# Mutating an antibody Fv against an AsnC family protein

The target was an AsnC family protein: MSRSSPQGWKAEVATTLRAIQEVRQTCDNTELATVKHARKAGLSWAEIATALGVSRQAVWERWHEIDETLPKNDQWGPSALNDTASAGSAATDSSSA

The starting Fv, numbered sequentially along each chain, was: VH: QVQLVQSGAEVKKPGASVKVSCKASGYTFTNHGMHWVRQAPGQGLEWMGYINRNGGKTKYAQNFQDRVTMTRDTSISTAYMELSRLRSDDTAVYYCARALLYSSSGGMGYWGQGTTVTVSS VL: DIVMSQSPSSLSASVGDRVTITCKSSQSLYSSEISNYDLAWYQQKPGKSPKLLIYWADKLQSGVPDRFSGSGSGTDFTLTISSLQPEDFATYYCQQLYSGSTFGQGTKLEIK

Co-folded model of the target and the binder:
Amino acid sequence: MSRSSPQGWKAEVATTLRAIQEVRQTCDNTELATVKHARKAGLSWAEIATALGVSRQAVWERWHEIDETLPKNDQWGPSALNDTASAGSAATDSSSA
Amino acid sequence: QVQLVQSGAEVKKPGASVKVSCKASGYTFTNHGMHWVRQAPGQGLEWMGYINRNGGKTKYAQNFQDRVTMTRDTSISTAYMELSRLRSDDTAVYYCARALLYSSSGGMGYWGQGTTVTVSS
Amino acid sequence: DIVMSQSPSSLSASVGDRVTITCKSSQSLYSSEISNYDLAWYQQKPGKSPKLLIYWADKLQSGVPDRFSGSGSGTDFTLTISSLQPEDFATYYCQQLYSGSTFGQGTKLEIK
Repeated sequence: MSRSSPQGWKAEVATTLRAIQEVRQTCDNTELATVKHARKAGLSWAEIATALGVSRQAVWERWHEIDETLPKNDQWGPSALNDTASAGSAATDSSSA
Repeated sequence: QVQLVQSGAEVKKPGASVKVSCKASGYTFTNHGMHWVRQAPGQGLEWMGYINRNGGKTKYAQNFQDRVTMTRDTSISTAYMELSRLRSDDTAVYYCARALLYSSSGGMGYWGQGTTVTVSS
Repeated sequence: DIVMSQSPSSLSASVGDRVTITCKSSQSLYSSEISNYDLAWYQQKPGKSPKLLIYWADKLQSGVPDRFSGSGSGTDFTLTISSLQPEDFATYYCQQLYSGSTFGQGTKLEIK
């Protein structure tokens, strides 16, 4: 694209910023879907955090309320939702208010 | 800048219902849940419940469990609280308050201006 | 429900004083998920909406003066104002978010 005018330059910057935002939204939607599938499959918050390259606390704070949309742990077997191991905090209950 | 703008004051008779709206702006509405809190004249704050960002799941305080419904319309960035079978002791200011973080943990970082609901015969 | 008890119910203090307000919960608020206590403090001035001061027991909310601090553990929590200012006249509330949510009954701070 030519940048020979101020208006063309502004339009190119604005288009790029909108594209960046669309990519962020796509990443967020994909992360949600993938974290939900990972929880169904029994991955712990620590395992998910390692895969995402972030702290366990950050991923838990961001996503733990999706567990309210999933089957109970006892339906998936011992490792499903792994909340029991971390529920010494039973604080997951306080986070669900 | 985050803003929560609530619907106007309501006067109701006992037995009626009230639905308070809370229009949000200045943030991505679906990134945060919404709490509802009321305050009777001269009294403290009373938590009523929370609607989360993940599918709009709700948790209500026991005192309100059978009378309150919290919903949202993500297409217009608006949360709602409906309280039914009103009594005179439901007279209060009702606040919406946005979760500080992604979950309900940590509390409420941003508050609406409040909606006065008066219940009298 | 977790009961939250604040003390004192009211107090008067002078500008420049160190003020402490305490909040006691009927059970521990510790969350291993956040490695902290899910306890918040709010300020409310007459006719205004509450304002968050402290979250997770000891984290200062953005825009809140650093004369405010939170501390505590287990069931016992404290809000401290290190040097009271005239604009700190307000009612203060604690709130647990460990299981559902409950507010304390409030502490009214009057400036002499």

All structures and outcomes here were computed, and none was measured.

## 1. H:L101H and L:S31Q

On the heavy chain, H:L101 lay against the target's E61 (target residues carry no prefix), while on the light chain L:S31 had no steady partner. Introduced together, these mutations were a predicted improvement, and the mutant became the parent.

The Fv adopted a different pose, with H:H101 still against E61 and L:Q31 reaching W60. The longer glutamine may have helped by covering that indole, but neither mutation was tested alone.

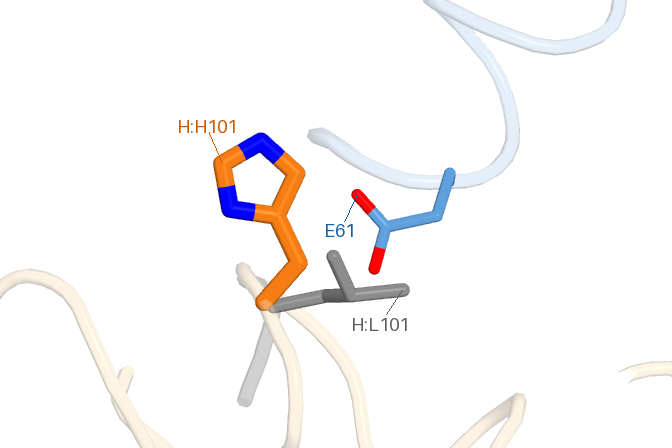
H:L101H beside E61, with the old side chain gray, the new one orange and target residues blue. Each close-up shows one of several predicted models, with close polar atoms joined by dashes; the text counts only contacts that most of the models share.

## 2. H:H101L and L:D38L

This mutant restored leucine where H:H101 met E61 and replaced L:D38, which made no lasting contact. The computed outcome, relative to the parent, was a gain, and both mutations were kept.

The pose shifted, H:L101 stayed on E61, and L:L38 joined the residues around W60. Trading a carboxylate, which is costly to bury, for leucine probably suited that aromatic surface, although the reversion may also have contributed.

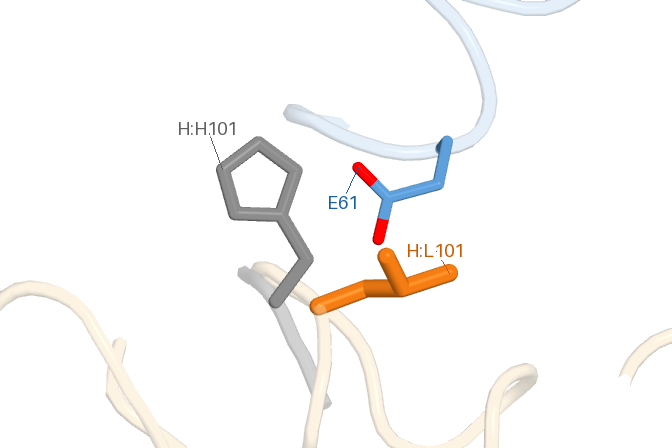
H:H101L beside E61, with the parent superposed on the new pose.

## 3. H:Y50M

H:Y50 rested against E65 and hydrogen-bonded to it. Methionine pushed predicted binding downward, so the parent stood.

H:M50 only grazed E65, and in the shifted pose H:S103 exchanged a hydrogen bond to E61 for one to the target's H64. The site apparently benefited from tyrosine's ring and hydroxyl, neither of which a flexible thioether supplies.

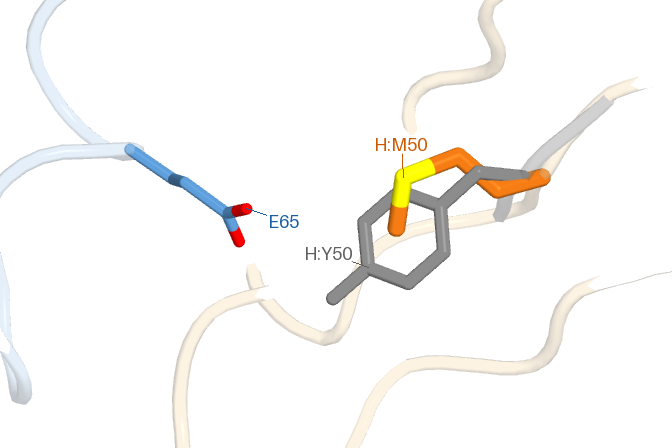
H:Y50M beside E65, with the parent superposed on the new pose.

## 4. H:N52G and H:K57Y

H:N52 brushed E65 and E68, and H:K57 lay along E68. The model said these mutations left the interface about as strong as before, and they were not adopted.

H:Y57 covered both glutamates and H:G52 hardly reached E65, while the pose moved and H:N54 lost I66. The added aromatic contact may have offset losses nearby.

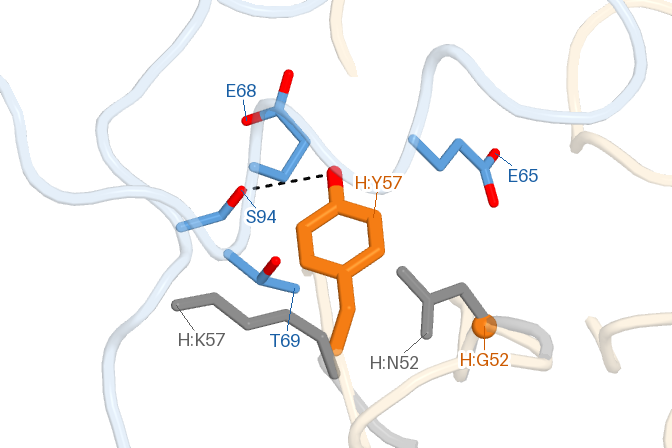
H:K57Y and H:N52G near E65, E68 and T69, with the parent superposed on the new pose.

## 5. H:S103R and H:S104N

These CDR-H3 serines hydrogen-bonded through both backbone and side chain, H:S103 to E61 and H:S104 to E65. With both replaced, binding was predicted to weaken severely, and the serines stayed.

The mutant could not be placed reliably, so its contacts were unknown. Small hydroxyl side chains probably let the loop approach the glutamates closely, leaving little room for arginine despite its complementary charge.

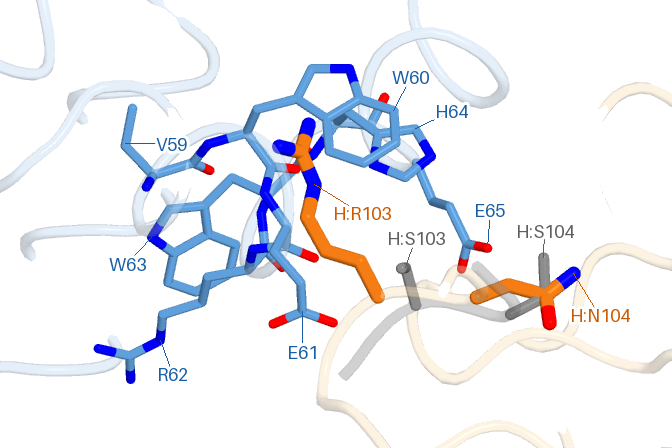
H:S103R and H:S104N superposed on the parent's pose, beside target residues V59 through E65.

## 6. H:R53F and H:K59V

H:R53 leaned on W63 and hydrogen-bonded to the backbone of R62, despite their like charges, and H:K59 formed a salt bridge with E68. As a result of the two mutations, predicted affinity decreased, and they were dropped.

In a different pose, H:F53 touched R62 and W63 without the hydrogen bond, and H:V59 had no stable contact. Relieving the repulsion seemingly did not repay the loss of two polar interactions.

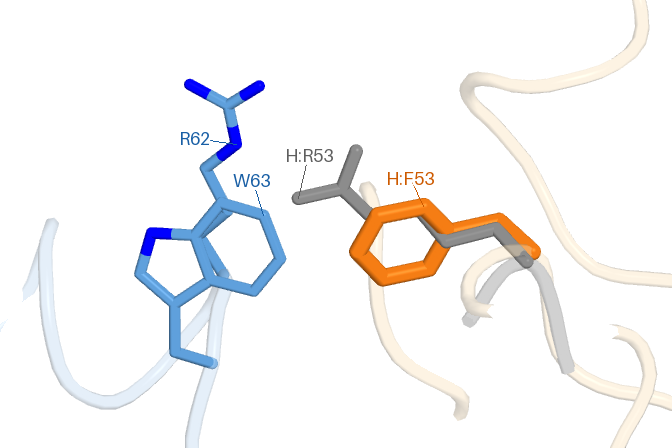
H:R53F beside R62 and W63, with the parent superposed on the new pose.

## 7. H:R53G and H:S103D

H:R53 engaged R62 and W63, while H:S103 bonded to E61 and lay against E65. This pair was a major setback for modelled binding and was discarded.

No trustworthy pose emerged. Aspartate would plausibly be repelled by the two glutamates, and glycine would give up arginine's side-chain contacts, but the two effects could not be separated.

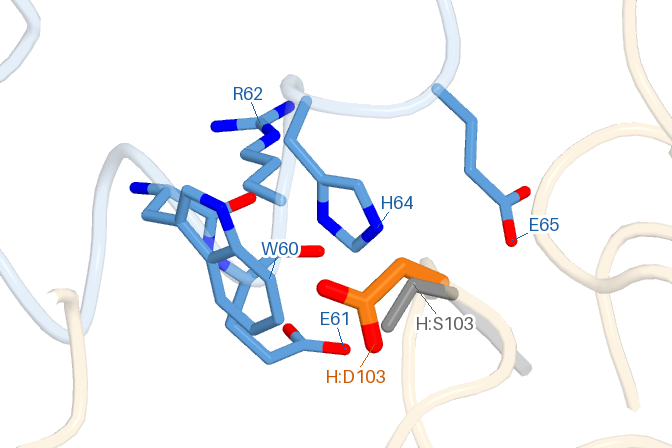
H:S103D superposed on the parent's pose, near the target's E61, H64 and E65.

## 8. H:N54I

H:N54, in CDR-H2, touched only I66. Against the parent, the predicted outcome for isoleucine was a gain, and this mutant became the new parent.

H:I54 contacted the target's L32, W63, E65 and I66, and H:N52 gained a hydrogen bond to E68. A branched hydrocarbon probably fitted this largely nonpolar patch better than an amide did.

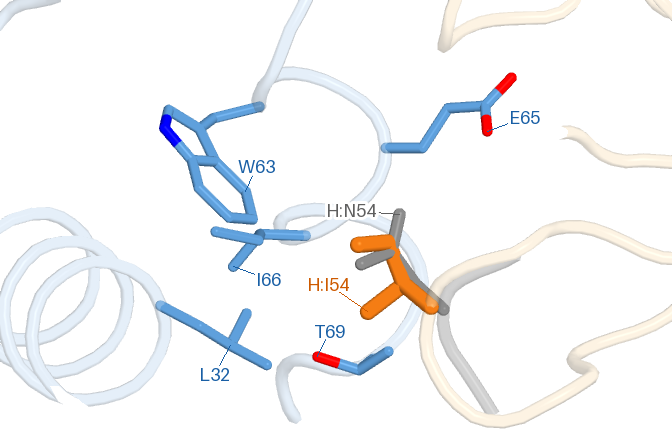
H:N54I among the target's L32, W63, E65 and I66.

## 9. H:K57S and H:S105I

H:K57 lay along E68 and bonded to its backbone, and H:S105 sat against W60. The mutations moved computed binding downward and were not kept.

H:S57 lost steady contact with the target, while H:I105 found no partner beyond W60. H:Y50 also lost E65, H:N52 switched its hydrogen bond from E68 to E65, and H:S103 gained one to the target's H64. The new bonds apparently failed to make up for the disturbed CDR-H2 contacts.

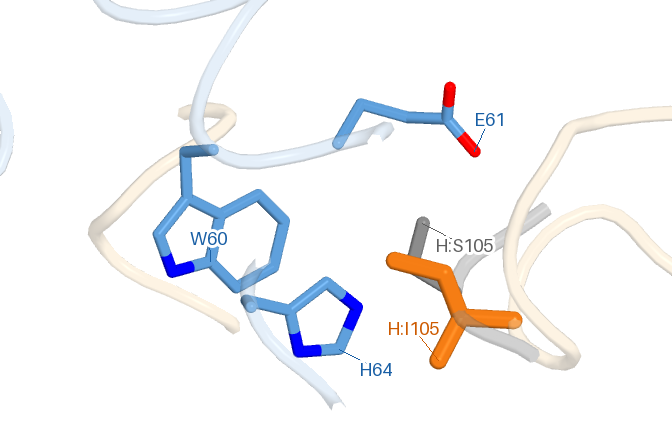
H:S105I beside the target's W60, E61 and H64.

## 10. H:I54Y and L:S32E

H:I54 occupied the patch around W63 and I66, whereas L:S32 only skimmed R56. According to the model, these mutations weakened the interface, so the parent remained.

H:Y54 kept isoleucine's partners and added a hydrogen bond to the R62 backbone, but H:R53 lost W63 and H:N52 lost its bond to E68. The larger ring may have crowded its neighbours. L:E32 formed no salt bridge with R56 in return.

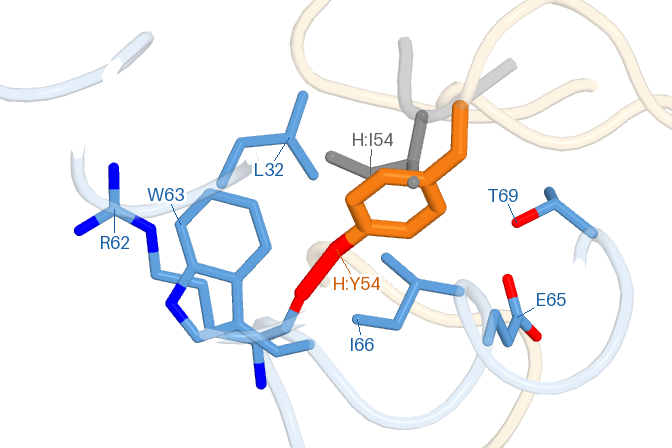
H:I54Y among the target's L32, R62, W63, E65 and I66.

## 11. H:I54T

Threonine replaced H:I54, which spanned the target's L32, W63, E65 and I66. With this mutation, binding was expected to weaken, and isoleucine was retained.

H:T54 reached only W63 and I66, and the bond from H:N52 to E68 disappeared. Both side chains are β-branched, so isoleucine's advantage probably came from its extra reach and hydrophobicity.

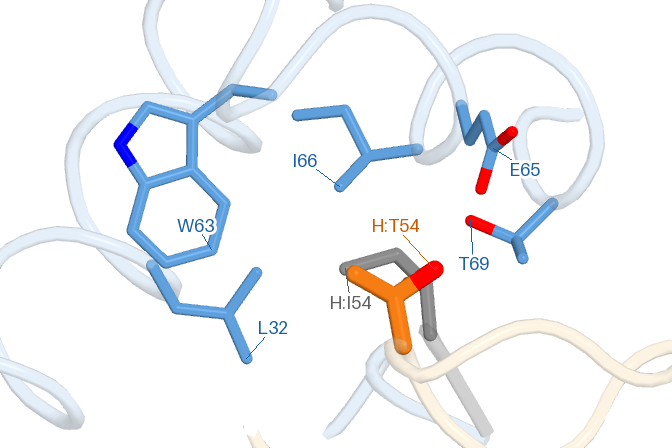
H:I54T among the target's L32, W63, E65 and I66.

## 12. H:L101N and H:S104N

H:L101 rested on E61, and H:S104 held E65 through backbone and hydroxyl. Predicted affinity fell as a result of the two asparagines, and neither was carried forward.

H:N101 still met E61, but H:N104 kept only the backbone bond. H:Y50 moved from E65 to E68, and H:K59 lost its salt bridge. Serine may have helped organize this polar network, though the mutation at H:101 could share the blame.

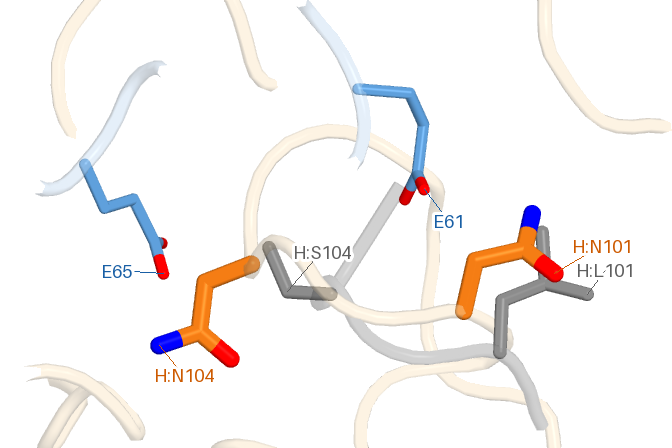
H:S104N and H:L101N beside E61 and E65.

## 13. H:N52K and L:E33W

H:N52 hydrogen-bonded to E68, while L:E33 paired with R56 and touched W45 and W60. In this binder the mutations were a predicted setback, and the parent stood.

H:K52 gained a salt bridge to E68, and L:W33 spread over W45, A46, R56, W60 and D83. However, the R56 salt bridge was gone, the pose shifted, and both H:Y50 and H:I54 lost E65. The broader contact seemed worth less than what it displaced.

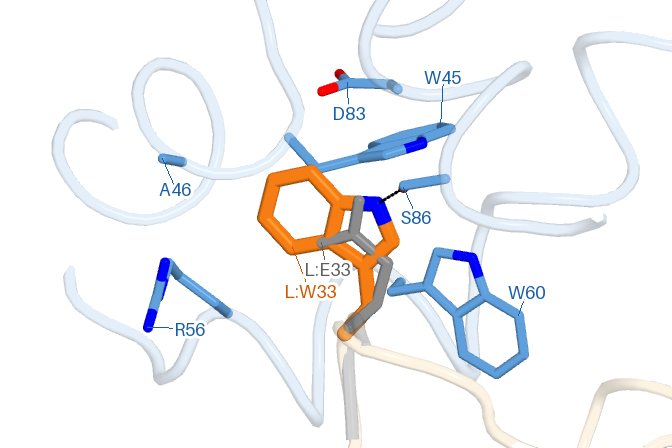
L:E33W near W45, A46, R56, W60 and D83, with the parent superposed on the new pose.

## 14. L:I34A

L:I34 lay against Q57 and W60. Compared with the parent, alanine was a wash in the predictions and was not adopted.

L:A34 still touched W60, and in the shifted pose its backbone bonded to Q57, while L:L38 lost W60. The new bond may have balanced the reduced packing.

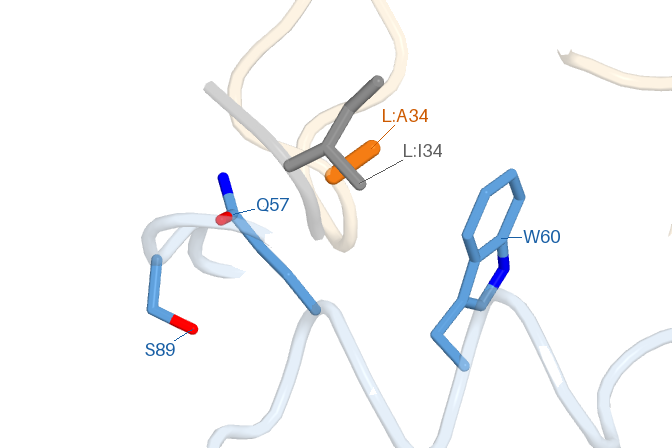
L:I34A beside Q57 and W60, with the parent superposed on the new pose.

## 15. L:I34L and L:W56Y

L:I34 contacted Q57 and W60, and L:W56, in CDR-L2, leaned on E61. These mutations left modelled binding essentially where it was, and the parent was kept.

L:L34 preserved both contacts, whereas L:Y56 only brushed W60 and E61. The tryptophan's contact therefore seemed to contribute little.

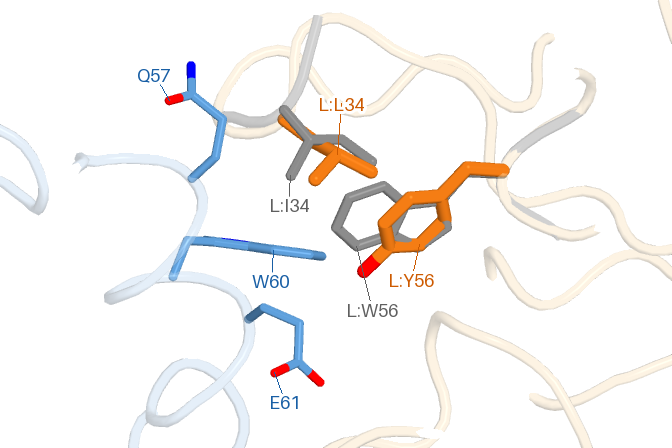
L:I34L and L:W56Y near Q57, W60 and E61, with the parent superposed on the new pose.

## 16. H:I54R and H:Y102F

H:I54 covered the nonpolar patch, and H:Y102 lay across E61 and R62 with its backbone bonded to E61. The model said the pair greatly weakened the interface, and it was dropped.

H:F102 kept tyrosine's contacts, but H:R54 left the patch for a salt bridge with D28 and a hydrogen bond to N29. The pose moved, separating H:Y50 from E65 and breaking the bond from H:N52 to E68. Arginine was thus the likelier cause, although it was not tested alone.

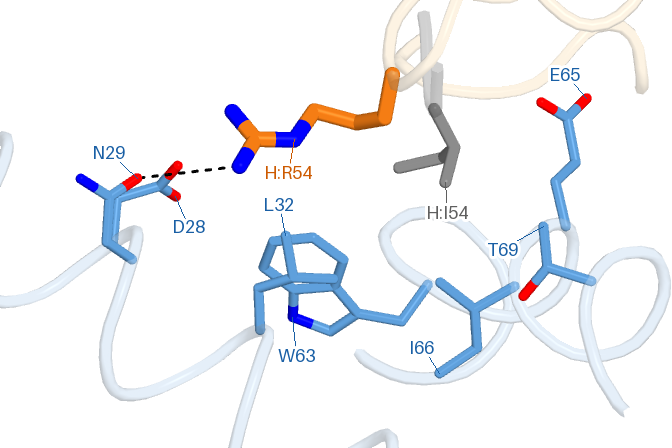
H:I54R near the target's D28, N29, L32, W63 and I66.

## 17. H:R53S and H:Y102R

H:R53 and H:Y102 both met R62, with the former also on W63 and the latter on E61. With both mutated, binding was predicted to weaken sharply, and the parent remained.

H:S53 had no steady partner. H:R102 kept the backbone bond to E61, touched W63 and bridged to D28, but brought its charge close to R62. As the pose shifted, H:S103 traded a bond to E61 for one to the target's H64. The new salt bridge apparently could not compensate for the lost contacts.

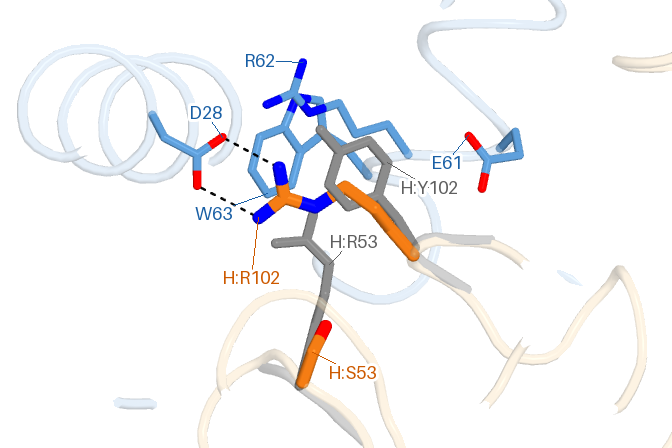
H:Y102R and H:R53S near D28, E61, R62 and W63, with the parent superposed on the new pose.

## The best design and what the predictions favored

The best design was mutant 8, carrying H:N54I, L:S31Q and L:D38L. It had a confidently modelled interface and was predicted to bind far better than the start.

Its sequence was: VH: QVQLVQSGAEVKKPGASVKVSCKASGYTFTNHGMHWVRQAPGQGLEWMGYINRIGGKTKYAQNFQDRVTMTRDTSISTAYMELSRLRSDDTAVYYCARALLYSSSGGMGYWGQGTTVTVSS VL: DIVMSQSPSSLSASVGDRVTITCKSSQSLYQSEISNYLLAWYQQKPGKSPKLLIYWADKLQSGVPDRFSGSGSGTDFTLTISSLQPEDFATYYCQQLYSGSTFGQGTKLEIK

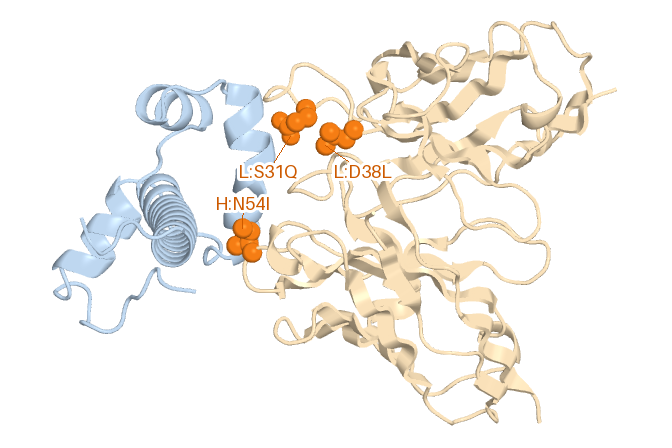
The whole complex, with the target pale blue, the binder pale orange and side chains that differ from the start as orange spheres.

The predictions favored a polar network around three target glutamates. E61 took backbone hydrogen bonds from H:Y102 and H:S103, and the small hydroxyl side chains of H:S103 and H:S104 held E61 and E65. Tyrosine at H:50 reinforced E65, while H:N52, H:K57 and H:K59 met E68, although H:N52G with H:K57Y was tolerated. Every mutant that replaced H:S103, H:S104 or H:R53, the partner of R62 and W63, fared worse, always alongside a second mutation.

The clearest preference was for a medium-sized aliphatic residue at H:54, against the target's L32, W63 and I66, where isoleucine beat asparagine and threonine directly. Around W60, the predictions favored the uncharged L:Q31 and L:L38, though neither was isolated, with acidic L:E33 paired to R56. L:34 and L:56 were more forgiving.

The predictions argued against charged or larger residues in place of H:S103 and H:S104, polar or bulky ones at H:54, and new salt bridges gained at the expense of the hydrogen bonds to E61 and E65.